# Designing a minibinder against shikimate kinase

The binder covers a largely helical surface of shikimate kinase from Alphaproteobacteria, where aromatic and aliphatic side chains lie among charged and polar ones.

Target sequence: MNEINLNKELKAKKLFLVGFMATGKTTIGKRISSKLDLPFFDSDREIEFFSNISINDFFEAHGEDKFREIEKKVIFNKIKNNNMNGFVMSLGGGAYLNKSIRQLIDSVGISIWLNGSIDIIYNRIIKSRNERPLTKKFNSKEKLKKLLNERTLYYKKASVKVNIIKASKERMTEIILRKINNHINKKK

Starting binder, 68 residues: MSPEMRAVVAIFRRYDRNPPPELRAELRSIDWDDPALAEELRDLRDDDELGVLAELALIRIEYQRRRR

Structure prediction before any mutation:
């Protein structure tokens, strides 16, 4: 991979990581932003930081509709306030389902779908649940697969698709950067 | 602008890709019960740059009050 060429072209680009929960969007996003020397944003973390409320507690206290309203405002505001700059942004698992968010993201930047198989996603959720016993939201792989299939109809609209494999985060980051670079070069 | 509001606005403008631990500590040290702060945050909601963060801070204040 040619990091020098990638950095020059990507300094003005906006890169948006989309996809289901447990696909590593935030961890991989931070690694990409570090390699490219770009700011990193995570819409869920920004909401949690300033509200001092976890996303789960936010849903419980204020409902999904209020969360989706705030989520859209955070994403739009971050894009507006960084209009002339490149950055990497990780979106919550439901954000790309919103048509207005999808349209804006794809007009100003490159959406990258981190596609995890149901087996990879379920195993990561089960591991997290075992480490946090009070987190029992997904008791059935079948219910999780149904939600993944429903959301995949929207994720597949992303500009770049990357299949998550059982590899180091560094290896995944290198794969993703290569796919972004290929995407940019094909449009030339 | 009240001293608490000045501190909050400074935090809003310093939030970045990897907020340092001291920024979270600064946010915790704000007197979120200050009624002048809540009123000034409500006024800031229409700001193009900071309005969303003001809304999140108001949600924080409301949530904190409900838990008492």
């Amino acid at each position: 991979m040619n990091e020098i060429n990638l950095n020059k072209e990507l300094k003005a680009k906006k890169l948006f990581l989309v996809g289901f929960m447990a696909t590593g969007k935030t961890t991989i996003g931070k690694r990409i932003s570090s390699k490219l020397d770009l700011p990193f944003f995570d819409s869920d973390r920004e909401i949690e930081f300033f509200s001092n409320i976890s996303i789960n507690d936010f849903f419980e206290a204020h409902g999904e509709d209020k969360f989706r309203e705030i989520e859209k405002k955070v994403i739009f505001n971050k894009i507006k306030n960084n209009n002339m700059n490149g950055f990497v942004m990780s979106l919550g698992g439901g954000a790309y389902l919103n048509k207005s968010i999808r349209q804006l993201i794809d007009s100003v930047g490159i959406s990258i779908w981190l596609n995890g198989s149901i087996d990879i996603i379920y195993n990561r959720i089960i591991k997290s649940r075992n480490e946090r016993p009070l987190t029992k939201k997904f008791n059935s792989k079948e219910k999780l697969k149904k939600l993944l299939n429903e959301r995949t109809l929207y994720y597949k609209k992303a500009s770049v698709k990357v299949n998550i494999i059982k590899a180091s985060k560094e290896r995944m980051t290198e794969i993703i950067l290569r796919k972004i670079n290929n995407h940019i070069n094909k449009k030339k | 602008m009240s001293p608490e509001m000045r501190a909050v606005v400074a935090i809003f403008r310093r939030y970045d890709r990897n907020p340092p631990p001291e920024l979270r500590a600064e946010l915790r040290s704000i007197d979120w019960d200050d009624p002048a702060l809540a009123e000034e945050l409500r006024d800031l909601r229409d700001d193009d740059e900071l309005g969303v963060l003001a809304e999140l801070a108001l949600i924080r204040i409301e949530y904190q009050r409900r838990r008492r």

All structures and binding effects here come from computation, and none is measured. Each step mutates the binder and compares it with the reference, the best design so far.

## Helices 1 and 2 and the loop between them

Step 1. What does glycine do in place of both Glu22 and Arg24? Loop residue Glu22 has no lasting target contact, while Arg24, in helix 2, lies against target Phe49.

Result: The design ranks better and becomes the reference. Gly22 makes no steady contact and Gly24 only grazes Phe49, but binder Asp16 now hydrogen-bonds to target Asn81, and binder Arg60 to the Phe49 backbone. The benefit may be indirect, and neither glycine can be credited alone.

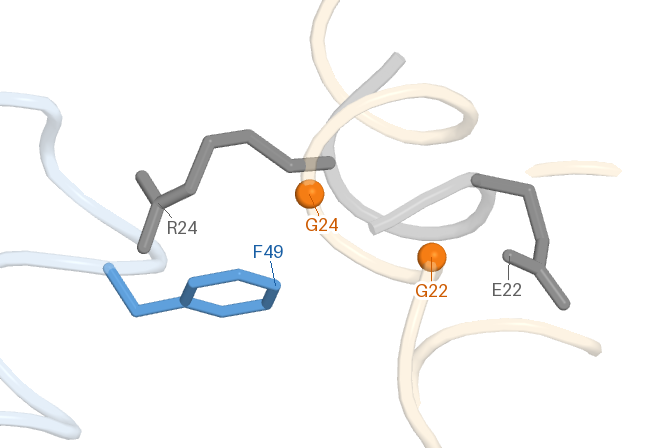
Glycines replace Glu22 and Arg24 near target Phe49, with old side chains gray, new ones orange and target residues blue. Each close-up shows one of several predicted models, with close polar atoms joined by dashes; the text follows the consensus of the predictions, so the two can differ.

Step 2. How do histidine in place of Tyr15 and glutamate in place of Asp16 fare? In helix 1, Tyr15 touches target Glu46, Phe49 and Phe50. Asp16 pairs with target Lys78 and bonds to Asn81, but sits near the like-charged Glu46.

Result: The ranking hardly moves, so the reference stays. His15 trades Phe49 packing for a hydrogen bond to Glu46. Glu16 keeps the same partners and adds a backbone bond to target Asn82. Gains and losses may cancel.

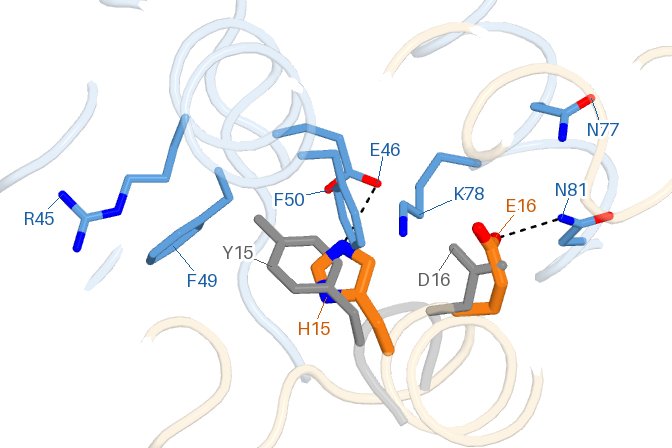
His15 and Glu16 with target Glu46, Phe49, Phe50, Lys78 and Asn81.

Step 3. What about isoleucine in place of Leu23, which rests on target Phe49?

Result: It ranks about the same and is not kept. Ile23 covers the same ring, suggesting that either branched shape serves.

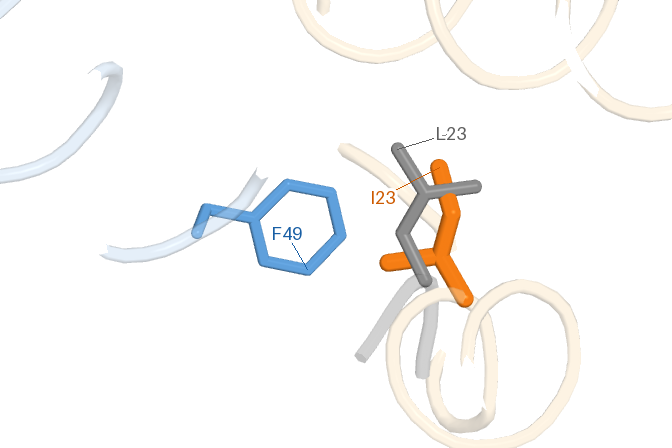
Isoleucine replaces Leu23 beside target Phe49.

## Helix 4 and its neighbors

Step 4. What follows from phenylalanine in place of Leu23 and threonine in place of Ile59? Leu23 meets target Phe49, and Ile59, in helix 4, meets target Phe58, His62 and Ile70.

Result: The pair ranks worse and is dropped. Phe23 contacts target Phe50 instead of Phe49, and the smaller Thr59 misses Ile70. Either change could be responsible.

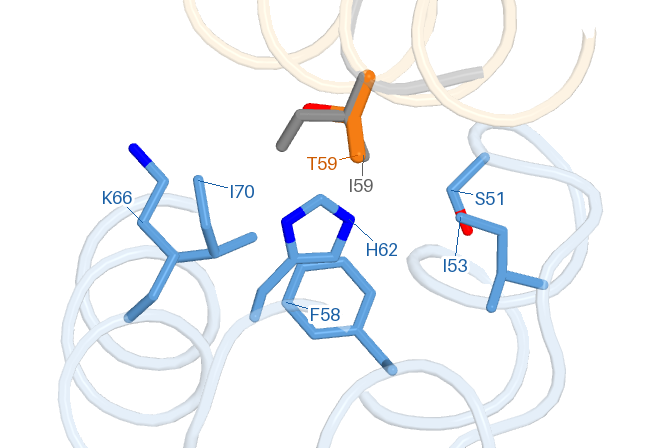
Threonine replaces Ile59 near target Phe58, His62 and Ile70.

Step 5. What happens with alanine in place of Leu53, which touches target Glu46 and Phe50?

Result: There is little change in rank, and leucine stays. Ala53 still reaches Phe50, though not Glu46, so a long side chain seems optional here.

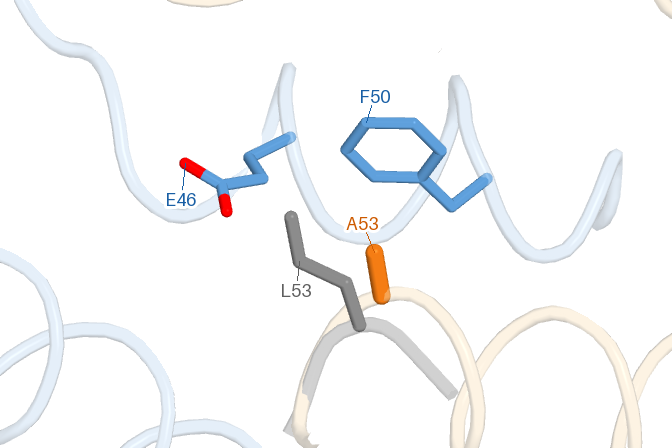
Alanine replaces Leu53 beside target Glu46 and Phe50.

Step 6. How does the binder respond to phenylalanine in place of Tyr15, serine in place of Asp48 and leucine in place of Ile59? Tyr15 contacts target Glu46, Phe49 and Phe50; loop residue Asp48 makes a backbone hydrogen bond with target Lys80; Ile59 contacts target Phe58, His62 and Ile70.

Result: This combination ranks worse and is set aside. Phe15 and Leu59 keep their partners, Leu59 adding target Lys66, but Ser48 loses its bond. So do binder Asp16 and Arg60, with target Asn81 and Phe49. Lost hydrogen bonds may explain the decline.

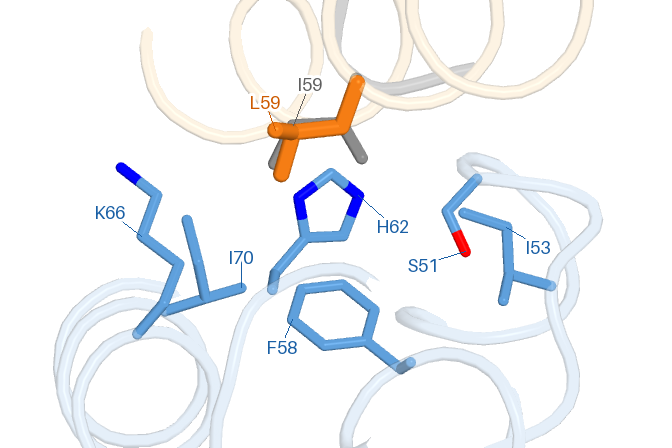
Leucine replaces Ile59 near target Phe58, His62, Lys66 and Ile70.

Step 7. What is the effect of leucine in place of Ala57, a helix 4 residue that just brushes target Phe50?

Result: Leucine ranks better, giving a new reference. It packs against Phe50, and burying more of that nonpolar ring probably outweighs a few contacts lost elsewhere.

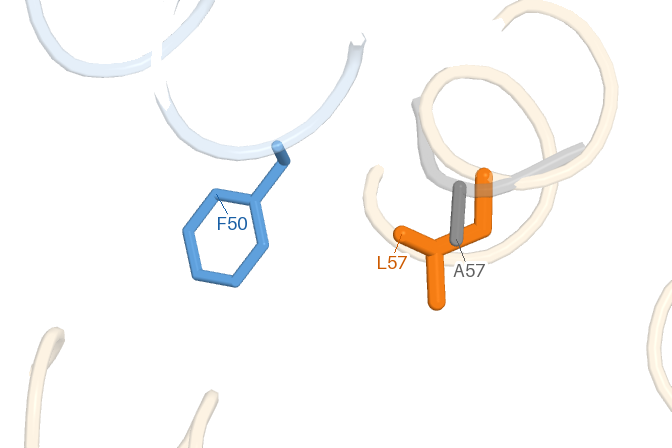
Leucine replaces Ala57 beside target Phe50.

## Around target Phe49 and Phe50

Step 8. What does phenylalanine do in place of both Leu23 and Leu53, which touch target Phe49 and Phe50 respectively?

Result: The variant ranks far worse and is discarded. Each new ring keeps its partner, while binder Asn18 leaves target Pro39. Crowding is possible, but the contacts do not explain so large a drop.

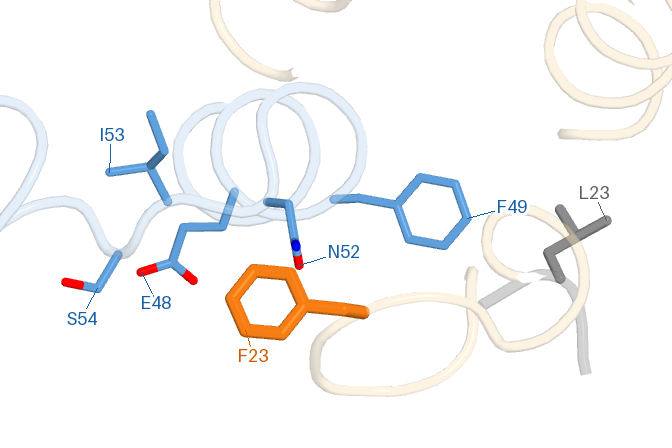
Phenylalanine replaces Leu23 near target Phe49, with the old binder laid onto the new pose.

Step 9. How does alanine fare in place of Leu27, which spans target Phe49 and Phe50 from helix 2?

Result: It ranks worse, so leucine remains. Ala27 holds neither ring, binder Leu57 loses Phe50, and binder Arg60 loses its bond to the Phe49 backbone. Other residues move onto the rings, apparently without making up for the missing leucine.

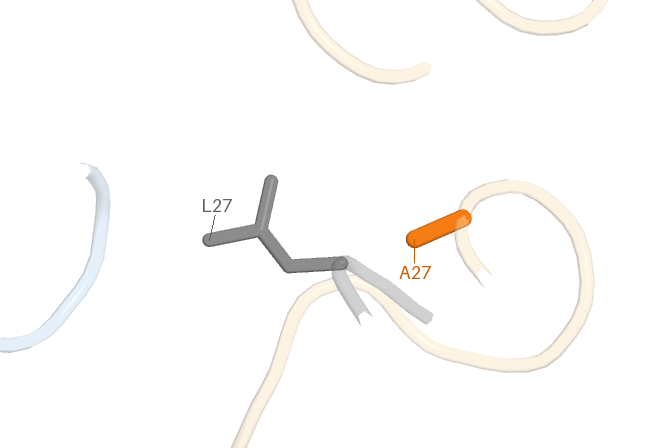
Alanine replaces Leu27, with the old binder laid onto the new pose and no target residue close enough to draw.

Step 10. What comes of proline in place of Phe12, which leans on target Phe50 from helix 1?

Result: Proline ranks far worse and is rejected. It makes no steady target contact, and binder Asp16 loses its salt bridge to target Lys78. Lacking a backbone NH, proline probably distorts the helix.

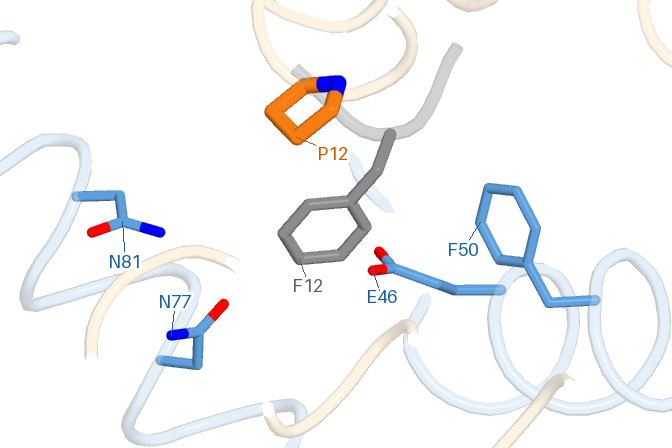
Proline replaces Phe12 near target Glu46 and Phe50.

## Helices 1 and 4 along the target surface

Step 11. What does threonine in place of Ile59 do alone? In this reference, Ile59 touches target Phe58 and His62.

Result: The rank is essentially unchanged, and isoleucine stays. Threonine, also beta-branched, keeps both contacts. This casts suspicion on Phe23 in step 4, although the reference has since changed.

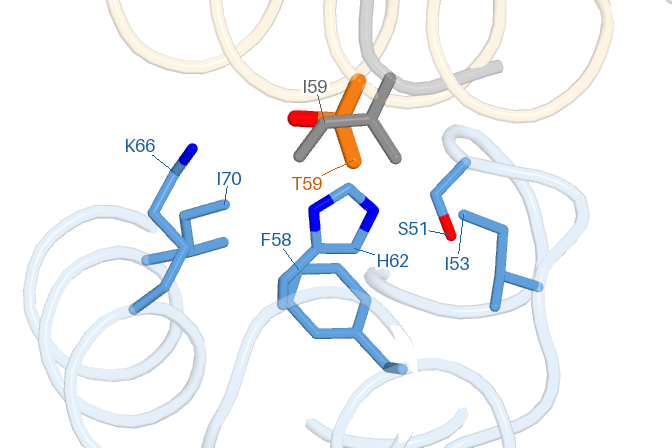
Threonine replaces Ile59 beside target Phe58 and His62.

Step 12. What about leucine in place of Phe12 with lysine in place of Ile59? The old residues contact target Phe50 and target Phe58 and His62, respectively.

Result: The design ranks far worse and is abandoned. No reliable binding arrangement emerges, so its contacts cannot be read. A positive charge near target Phe58 and Lys66 may be unwelcome, but Leu12 could contribute.

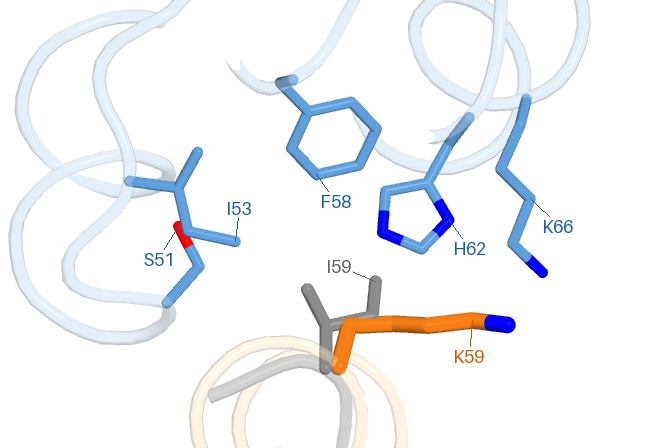
Lysine replaces Ile59 near target Phe58, His62 and Lys66, with the variant laid onto the earlier pose.

Step 13. How do methionine in place of Phe12, glutamine in place of Asp16 and isoleucine in place of Val52 perform? Phe12 touches target Phe50. Asp16 binds target Lys78 and Asn81, close to Glu46. Val52, in helix 4, meets target Lys73, Val74 and Asn77.

Result: Together they rank better, and all enter the reference. Met12 scarcely reaches Phe50. Neutral Gln16 hydrogen-bonds to Asn77 and Lys78 without repelling Glu46, and Ile52 extends its packing to target Ile70. Charge relief and fuller packing are plausible reasons, though no mutation is isolated.

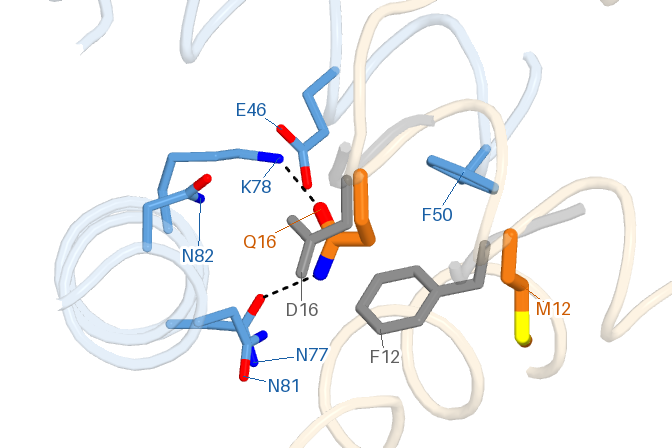
Met12 and Gln16 with target Glu46, Phe50, Asn77 and Lys78.

## Contacts on either side of the target's aromatic rings

Step 14. What follows from proline in place of Glu55 and lysine in place of Arg60, both in helix 4? Glu55 forms salt bridges with target Lys66 and Lys73, touches Ile70 and lies near Glu69. Arg60 bonds to the backbone of target Phe49 and Phe50 and rests on Ser51 and Asn52.

Result: These mutations rank far worse and are dropped. Pro55 has no lasting contact and may bend the helix. Lys60 keeps the packing but loses the hydrogen bonds that arginine's broad guanidinium group supplies. Both could matter.

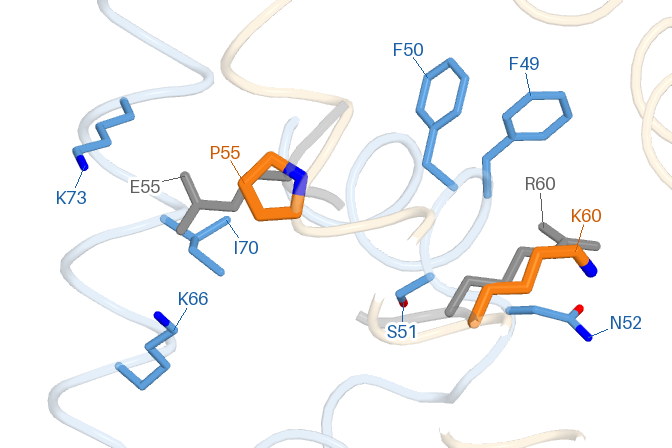
Pro55 and Lys60 with target Phe49, Phe50, Lys66 and Lys73.

Step 15. What happens with arginine in place of Tyr15, phenylalanine in place of Leu23 and glutamate in place of Leu57? Tyr15 contacts target Glu46, Phe49 and Phe50, Leu23 contacts Phe49, and Leu57 contacts Phe50.

Result: The reference holds, as this variant ranks far worse. Phe23 touches both rings, but Arg15 retains only Phe49 and Glu57 hardly meets Phe50. Charged groups are probably poor cover for this nonpolar patch.

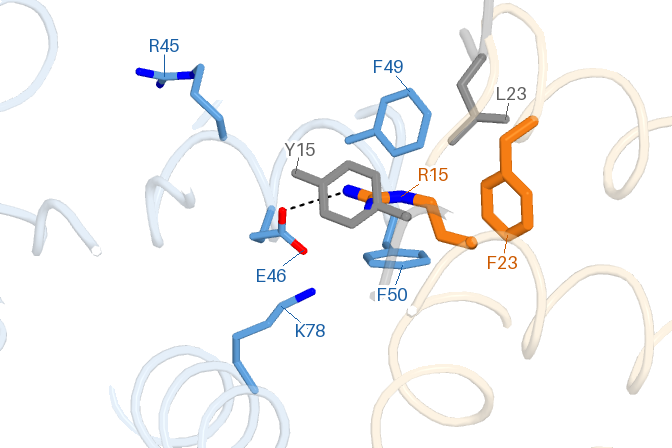
Arg15 and Phe23 with target Glu46, Phe49 and Phe50.

Step 16. How do aspartate in place of Asn18, phenylalanine in place of Leu23 and tyrosine in place of Leu27 fare? Loop residue Asn18 touches target Pro39, Leu23 touches target Phe49, and Leu27 touches target Phe49 and Phe50.

Result: They rank far worse and are not kept. The binder shifts, none of the new residues holds a target contact, and binder Tyr15 loses its packing. The larger rings may not fit the original arrangement.

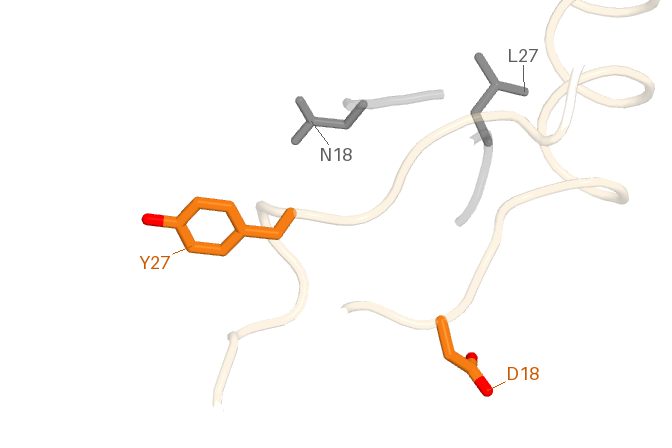
Tyr27 and Asp18, with the old binder laid onto the new pose and no target residue close enough to draw.

## The whole interface

The best design comes from step 13 and carries Met12, Gln16, Gly22, Gly24, Ile52 and Leu57. It ranks far better than the start, with a confidently predicted interface.

Final binder: MSPEMRAVVAIMRRYQRNPPPGLGAELRSIDWDDPALAEELRDLRDDDELGILAELLLIRIEYQRRRR

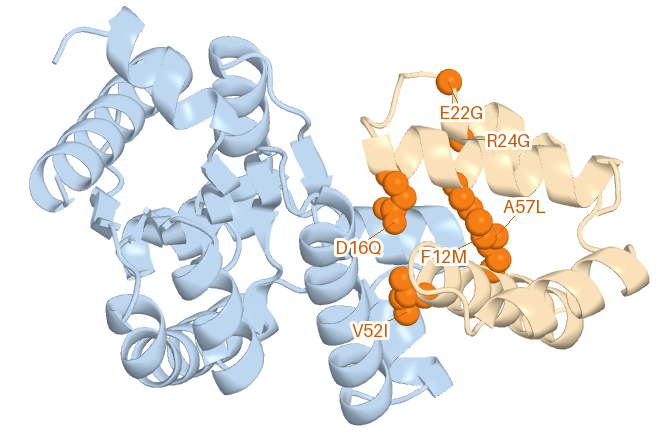
The final complex, with the target pale blue, the binder pale orange and mutated side chains as orange spheres.

The predictions favor nonpolar cover for target Phe49 and Phe50, supplied by binder Tyr15, Leu23, Leu27, Leu53 and Leu57. Single mutations support leucine over alanine at 27 and 57, while isoleucine at 23 and alanine at 53 are tolerated. Binder Ile52 and Leu56 continue the packing onto target Ile70, and position 59 accepts isoleucine or threonine against target Phe58 and His62.

Around this core, the favored design has neutral Gln16 bonding to target Asn77 and Lys78, Asp48 pairing with target Lys80, Glu55 between target Lys66 and Lys73, and Arg60 bonding to the target backbone. The evidence for these comes from combined mutations.

The predictions argue against proline in the contacting helices, most directly at binder position 12. More tentatively, they disfavor new charges at 15, 57 and 59, and phenylalanine at 23, which is never tested alone but ranks worse in every combination.